# Side-chain swaps in a minibinder against an integrase

The target is an integrase from the Rhizobium/Agrobacterium group, possibly a single domain of it.

Target sequence: MSRLAKLEKAWVKASAEERLLFLKRVATQDVDLWSAIDPDRQQLIADGRYLLPSTVTRIERIMAKRSIRPDEVTAEIGFPGEGKTLIRALAKGASLRLAMVKALDAWLKRQALRGS

Starting binder sequence: HSEEEDEEIMAKRMKKFLLEEIDRAIEMFKSMGIDTSDLEKLKKKVEKMPPEFDLVTKHSKKRSQIIAKGLAEAAQ

The predicted pose of the binder on its target:
């Protein structure tokens, strides 16, 4: 059983009070992780198939900071070979498939955990 | 826009962000008393370069190497 699966099993069995205390301790002990899951960071990244301008900026800053290209981003999110699709969306607001938008949302959350 | 125009638009924005990241590293080194000359030289190179993905990537990697070296030397 993975460590994640053990945590999930314990969470399911925990009381509401135990869950609240655990979250309080996590927020205190792991500020960077807690900031990554902060409800204020649950904002939409797109209007349907179209990335918000702020999302475009976030993706491009991460690419510059991490020294990665658009085709490396799309490979990381499970869409290898789609670099040009991402370029069009970032440069001129072209639409993306909803599956790709969802994958970018998850990717952005993972980048926040890297300590941006 | 053609693919080349789209790539140039993105590379221009990424070059701007790279320059901002270099400036932040310079300010961090100044606050720590670490020599900034390598970062300043890198900044001048990036300012003059054309906005191309390969060049942005190359110099962003160089920025990271300079930071790691400076921090490691300061920790000794």
């Amino acid at each position: 059983m993975s460590r994640l699966a053990k945590l999930e099993k314990a969470w399911v069995k925990a009381s509401a009070e135990e869950r609240l205390l655990f979250l309080k301790r996590v927020a205190t002990q792991d500020v960077d992780l807690w900031s990554a899951i902060d409800p204020d960071r649950q904002q939409l990244i797109a209007d349907g198939r179209y990335l918000l301008p702020s999302t475009v900026t976030r993706i491009e800053r991460i690419m510059a900071k991490r020294s990665i290209r658009p085709d490396e981003v799309t490979a990381e999110i499970g869409f290898p070979g789609e670099g040009k699709t991402l370029i069009r969306a970032l440069a001129k607001g072209a639409s993306l498939r909803l599956a790709m938008v969802k994958a970018l949302d998850a990717w952005l959350k993972r980048q926040a955990l890297r300590g941006s | 826009h053609s693919e080349e125009e789209d790539e140039e638009i993105m590379a221009k924005r990424m070059k701007k962000f790279l320059l901002e990241e270099i400036d932040r590293a310079i300010e961090m080194f100044k606050s720590m008393g670490i020599d900034t000359s390598d970062l300043e030289k890198l900044k001048k190179k990036v300012e003059k370069m054309p906005p191309e993905f390969d060049l942005v990537t190359k110099h962003s990697k160089k920025r990271s190497q300079i930071i790691a070296k400076g921090l490691a030397e300061a920790a000794q």

All structures and binding outcomes here are predictions from modelled interfaces, not measurements.

## R13Q

Binder R13, in helix 1, forms a salt bridge with target E60 and a hydrogen bond to the backbone of target L90. The predicted effect of R13Q on affinity is strongly detrimental relative to the starting design. The mutant has no reliable bound pose. This particular sequence may depend on the charge pair, but the cause cannot be read from contacts.

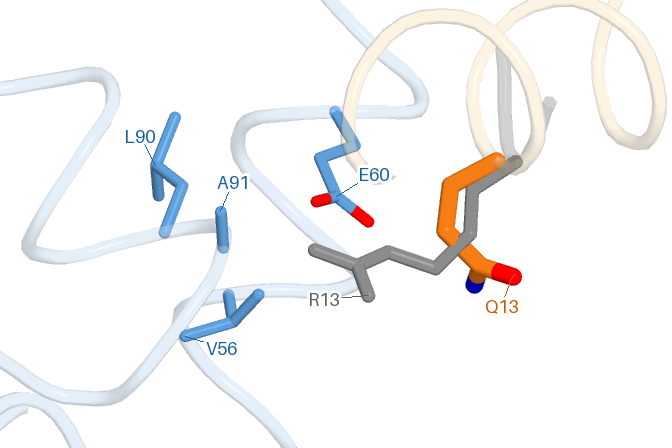
R13Q near target V56, E60, L90 and A91, with the old side chain gray, the new one orange and target residues blue. Each close-up shows one of several predicted models, with close polar atoms joined by dashes; the text counts only contacts that most of the models share.

## D6N+F17N

In binder helix 1, D6 touches target A91 and pairs with K92, while F17 lies against target T57, E60 and R61. D6N+F17N is predicted to render the binder more potent than the starting design, and both swaps are carried forward. N6 still touches A91 and K92 without the salt bridge, and N17 only grazes T57 and E60. Binder M10 and M14 now reach target E60, M10 leaves I87 and L90, and binder E3 trades target K84 for R88. Removing the bulky ring may let the helix settle differently, though neither swap is isolated.

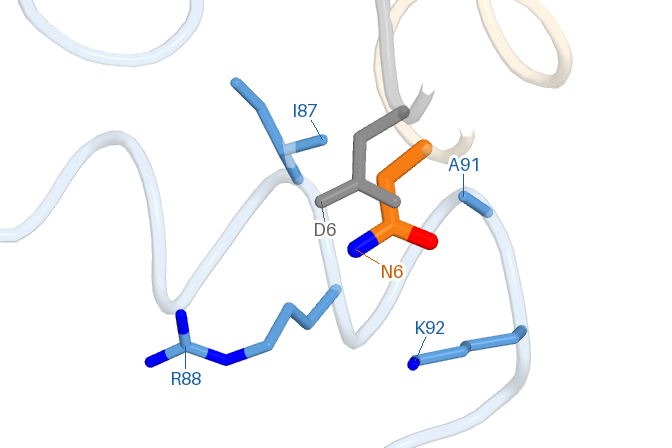
D6N near target I87, R88, A91 and K92, with the old binder superposed on the new pose.

## V56T

Binder V56, in helix 3, brushes target A64. V56T is flagged for a large predicted affinity loss against the best design so far. T56 makes no lasting target contact. Binder M10 shifts from target P70 toward I87, L90 and A91, and binder M14 loses target E60. A hydroxyl may be poorly accommodated where a methyl group sat.

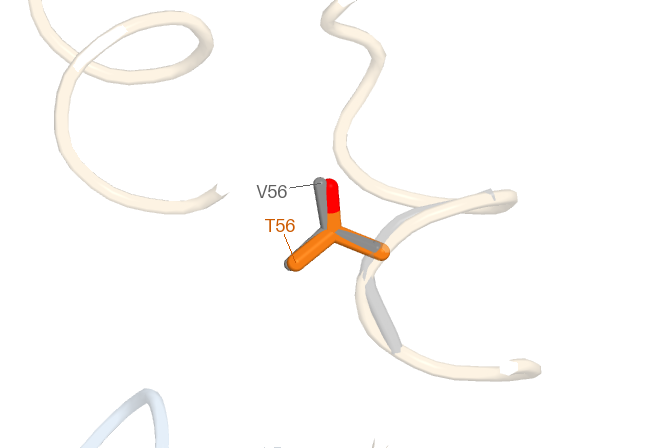
V56T, with the old binder superposed on the new pose and no target residue close enough to draw.

## R24N

Binder R24, in helix 1, sits near the like charge of target R61. The R24N mutant is predicted to be a worse binder than the best design so far. N24 has no persistent target contact, binder N6 loses target K92, and the shifts at binder M10 and M14 recur. Removing an apparent repulsion brings no benefit, and the local contacts do not explain why.

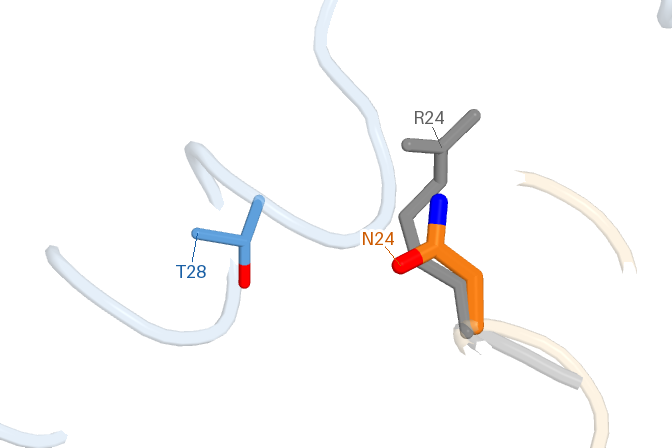
R24N near target T28, with the old binder superposed on the new pose.

## D54N

Binder D54, in helix 3, forms a salt bridge with R69 in a target loop. In predicted binding, D54N is a step backward from the best design so far. N54 hydrogen-bonds to R69, binder E21 moves from target R61 toward K65, and binder M10 again leaves target P70. A neutral amide probably holds the arginine less firmly than a carboxylate does.

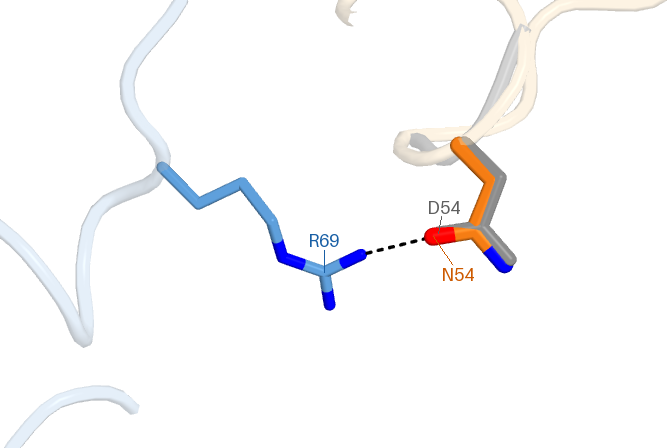
D54N beside target R69, with the old binder superposed on the new pose.

## A75L

Binder A75, near the end of helix 3, has no stable contact with the target. The expected effect of A75L on affinity is strongly detrimental. L75 also stays clear of the target, while binder M10 and M14 shift as they do with V56T. That rearrangement follows unrelated swaps, so it offers no specific explanation.

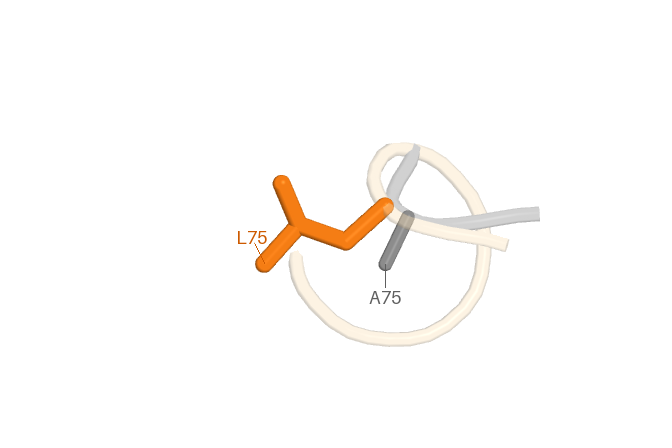
A75L, with the old binder superposed on the new pose and no target residue within drawing range.

## E21Q+D54S

Binder E21, in helix 1, forms a salt bridge with target R61, and binder D54 forms one with target R69. E21Q+D54S is predicted to leave the binder far less potent than the best design so far. No dependable pose emerges. Losing acidic partners for these arginines is a plausible cause, but the swaps' shares cannot be separated.

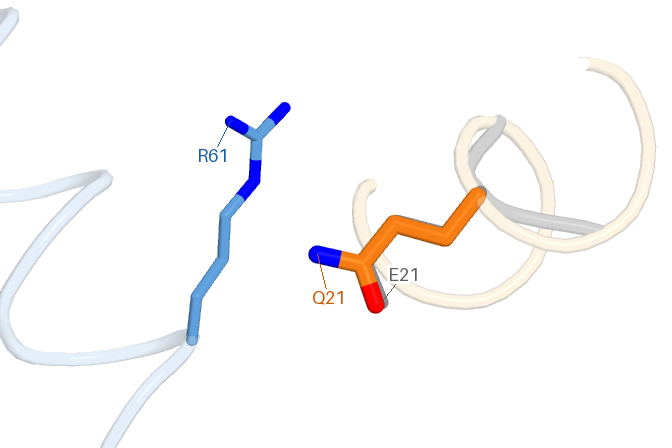
E21Q near target R61, with the mutant superposed on the earlier design's pose.

## N6M

Binder N6 rests against target A91 and K92. N6M is flagged for a predicted affinity loss. M6 touches target I87, R88 and A91 but not K92, and binder E3 loses its salt bridge to R88. The longer, nonpolar side chain may crowd that charge pair, offsetting any added hydrophobic contact.

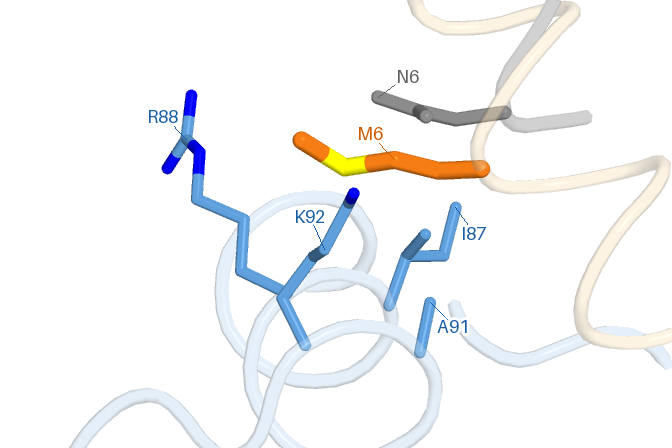
N6M among target I87, R88, A91 and K92.

## L71M

Binder L71, in helix 3, does not engage the target consistently. The L71M mutant is predicted to bind about as well as the best design so far, and the swap is not kept. M71 likewise stays off the target, and exchanging similar hydrophobic residues here probably disturbs little.

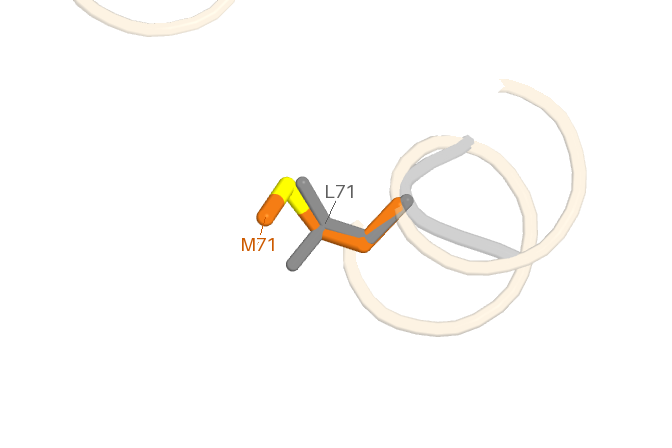
L71M, with the old binder superposed on the new pose and no target residue near enough to show.

## N6D+A75I

Binder N6 touches target A91 and K92, whereas binder A75 has no regular target partner. In modelled binding, N6D+A75I falls behind the best design so far. D6 regains the salt bridge to target K92, binder E3 switches from target R88 to K84, and I75 reaches target K6 and L7. Given A75L, bulk at position 75 may be responsible, but this pair does not isolate it.

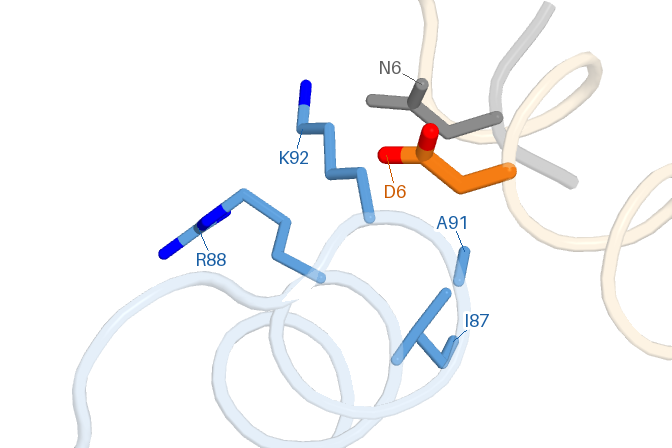
N6D among target I87, R88, A91 and K92.

## R63L

Binder R63, in helix 3, makes no sustained target contact. The predicted effect of R63L on affinity is beneficial, and it joins D6N+F17N in the best design so far. L63 does not engage the target either, so contacts do not account for the gain. Leucine may stabilize the binder's fold, or shedding a positive charge may suit this basic target surface.

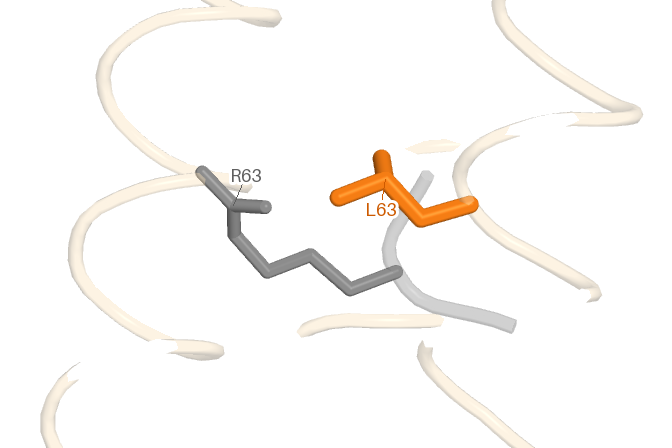
R63L, with no target residue close enough to draw.

## F53R+K61Y

In binder helix 3, F53 lies along target loop residues S67, I68 and R69, and K61 hydrogen-bonds to target S67. F53R+K61Y is expected to make the binder much less potent than the best design so far. The model finds no convincing pose. Either the charge introduced near target R69 or the replacement of the hydrogen-bonding lysine could be responsible.

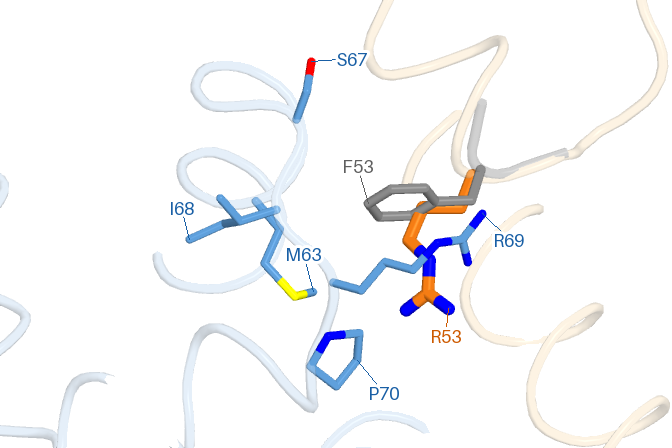
F53R near target M63, S67, I68, R69 and P70, with the mutant superposed on the earlier design's pose.

## F53R

This mutant changes only binder F53, the ring against target S67, I68 and R69. F53R is flagged for a large predicted affinity loss. Again no reliable pose results, so this swap suffices without K61Y. Arginine probably gives up the ring's packing while placing a like charge beside target R69.

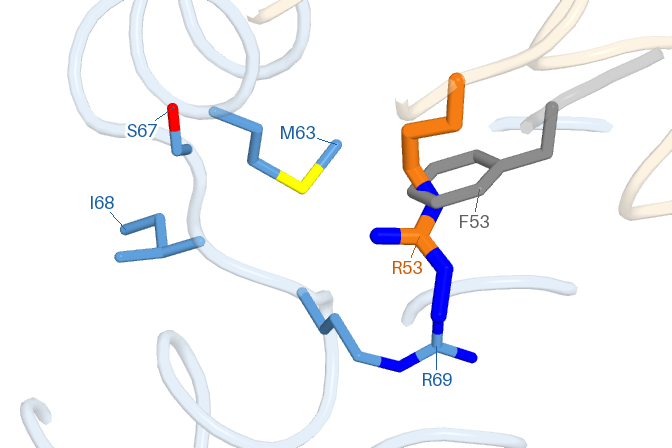
F53R near target M63, S67, I68 and R69.

## R13Y

Binder R13 still pairs with target E60 and hydrogen-bonds to the backbone of target L90. The R13Y mutant is predicted to be a far worse binder than the best design so far. Its placement on the target is uncertain. A rigid aromatic side chain may be unable to reach these acceptors as flexible arginine does.

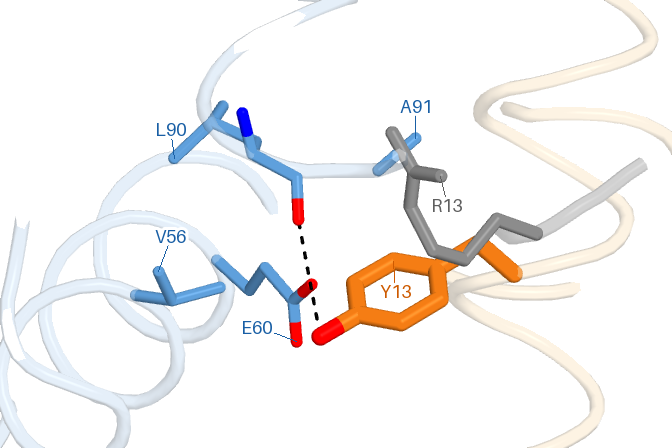
R13Y near target V56, E60, L90 and A91.

## R13Q

Binder R13, linking target E60 and L90, is again swapped for glutamine, now alongside D6N+F17N+R63L. In predicted binding, R13Q improves on the best design so far and is carried forward. Q13 hydrogen-bonds to E60 and the L90 backbone. Binder N17 gains a hydrogen bond to E60, binder M10 leaves E60, and binder E7 touches target I87.

The same swap is strongly unfavorable in the starting design, so its predicted effect depends on the surrounding sequence. N17 may help Q13 satisfy E60 in a way that F17 cannot, although no mutant isolates that link.

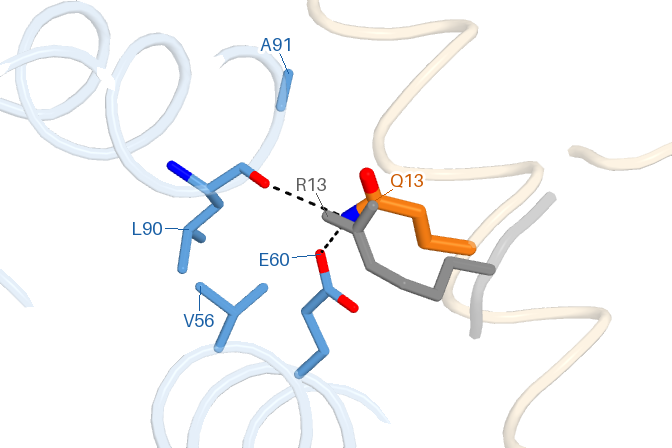
R13Q near target V56, E60, L90 and A91.

## Q13M+D54E

Binder Q13 hydrogen-bonds to target E60 and L90, and binder D54 pairs with target R69. The computed effect of Q13M+D54E on affinity is strongly detrimental. E54 keeps the salt bridge, whereas M13 touches E60 without hydrogen bonding. The missing polar group at position 13 is the likelier cause, but a cost from the longer acid cannot be excluded.

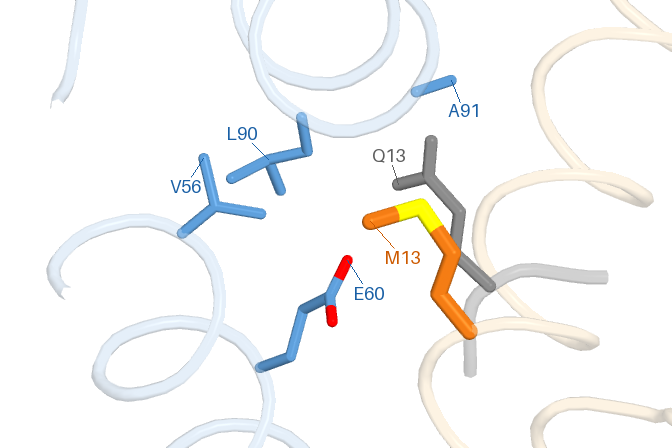
Q13M near target V56, E60, L90 and A91.

## L55K+V56I

In binder helix 3, L55 has no consistent target contact and V56 skims target A64. L55K+V56I is predicted to leave the binder about as potent as the best design so far, and neither swap is kept. K55 stays off the target and I56 still skims A64. Set beside V56T, this suggests that position 56 prefers a nonpolar side chain.

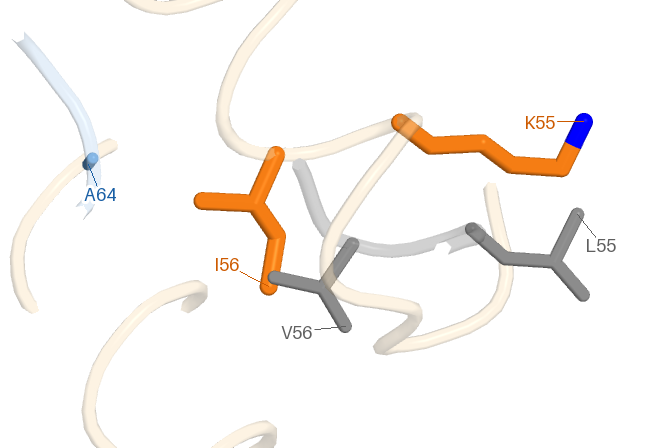
L55K+V56I, with target A64 drawn.

## F53L+D54E

Binder F53 lies against target I68 and R69, and binder D54 forms its salt bridge with R69. F53L+D54E is flagged for a large predicted affinity loss. L53 touches only R69, E54 has no lasting target contact, and binder Q13 loses its packing against target E60. The smaller leucine and longer acid may together loosen the hold on this loop, though neither is tested alone.

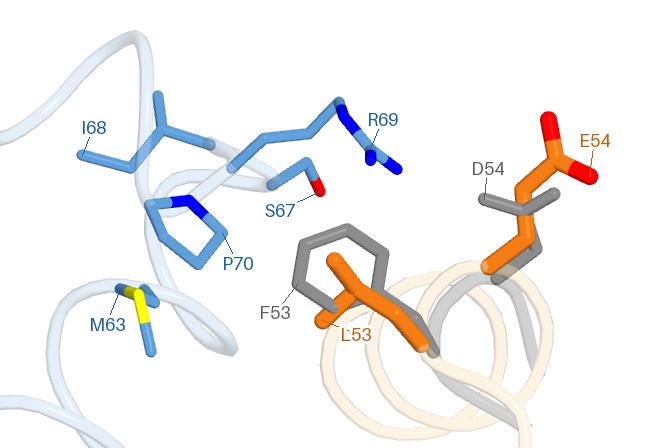
F53L+D54E near target M63, S67, I68, R69 and P70.

## What the predictions favor

The best design overall carries D6N+R13Q+F17N+R63L. It is predicted to bind far better than the starting design, with a confidently modelled interface.

Final binder sequence: HSEEENEEIMAKQMKKNLLEEIDRAIEMFKSMGIDTSDLEKLKKKVEKMPPEFDLVTKHSKKLSQIIAKGLAEAAQ

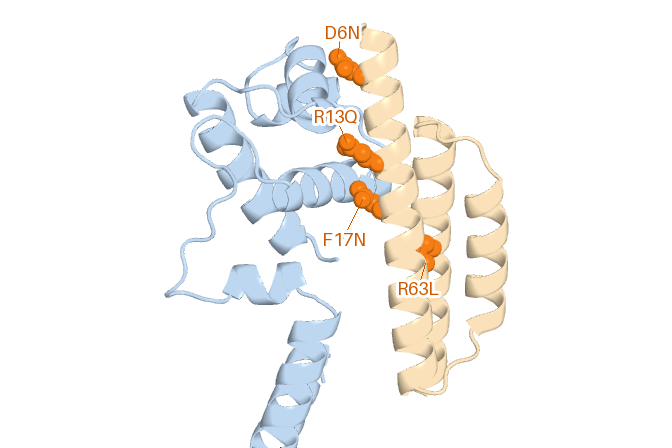
The final complex, with the target pale blue, the binder pale orange and side chains that differ from the start as orange spheres.

In binder helix 1, the predictions favor a flexible hydrogen-bond donor at position 13, directed at target E60 and the L90 backbone. Glutamine is preferred in the sequence containing N6, N17 and L63, and arginine in the starting sequence. Binder N17 also hydrogen-bonds to target E60, and asparagine fares better than methionine at position 6, beside target K92. Binder M10 and M14, never varied, supply nonpolar contact with target P70, M63 and A64.

In helix 3, the predictions favor an aromatic F53 against target I68 and R69, a short acidic D54 paired with R69, and a nonpolar residue at binder position 56. Elsewhere, binder E3 pairs with target K84 and binder E21 with target R61 and K65, so acids appear to suit this basic surface. Away from the interface, leucine is favored over arginine at binder position 63.

The predictions argue against tyrosine and probably methionine at binder position 13, arginine at 53, a neutral residue at 54, threonine at 56 and bulk at 75. They also favor retaining binder R24, despite the like charge of target R61 nearby.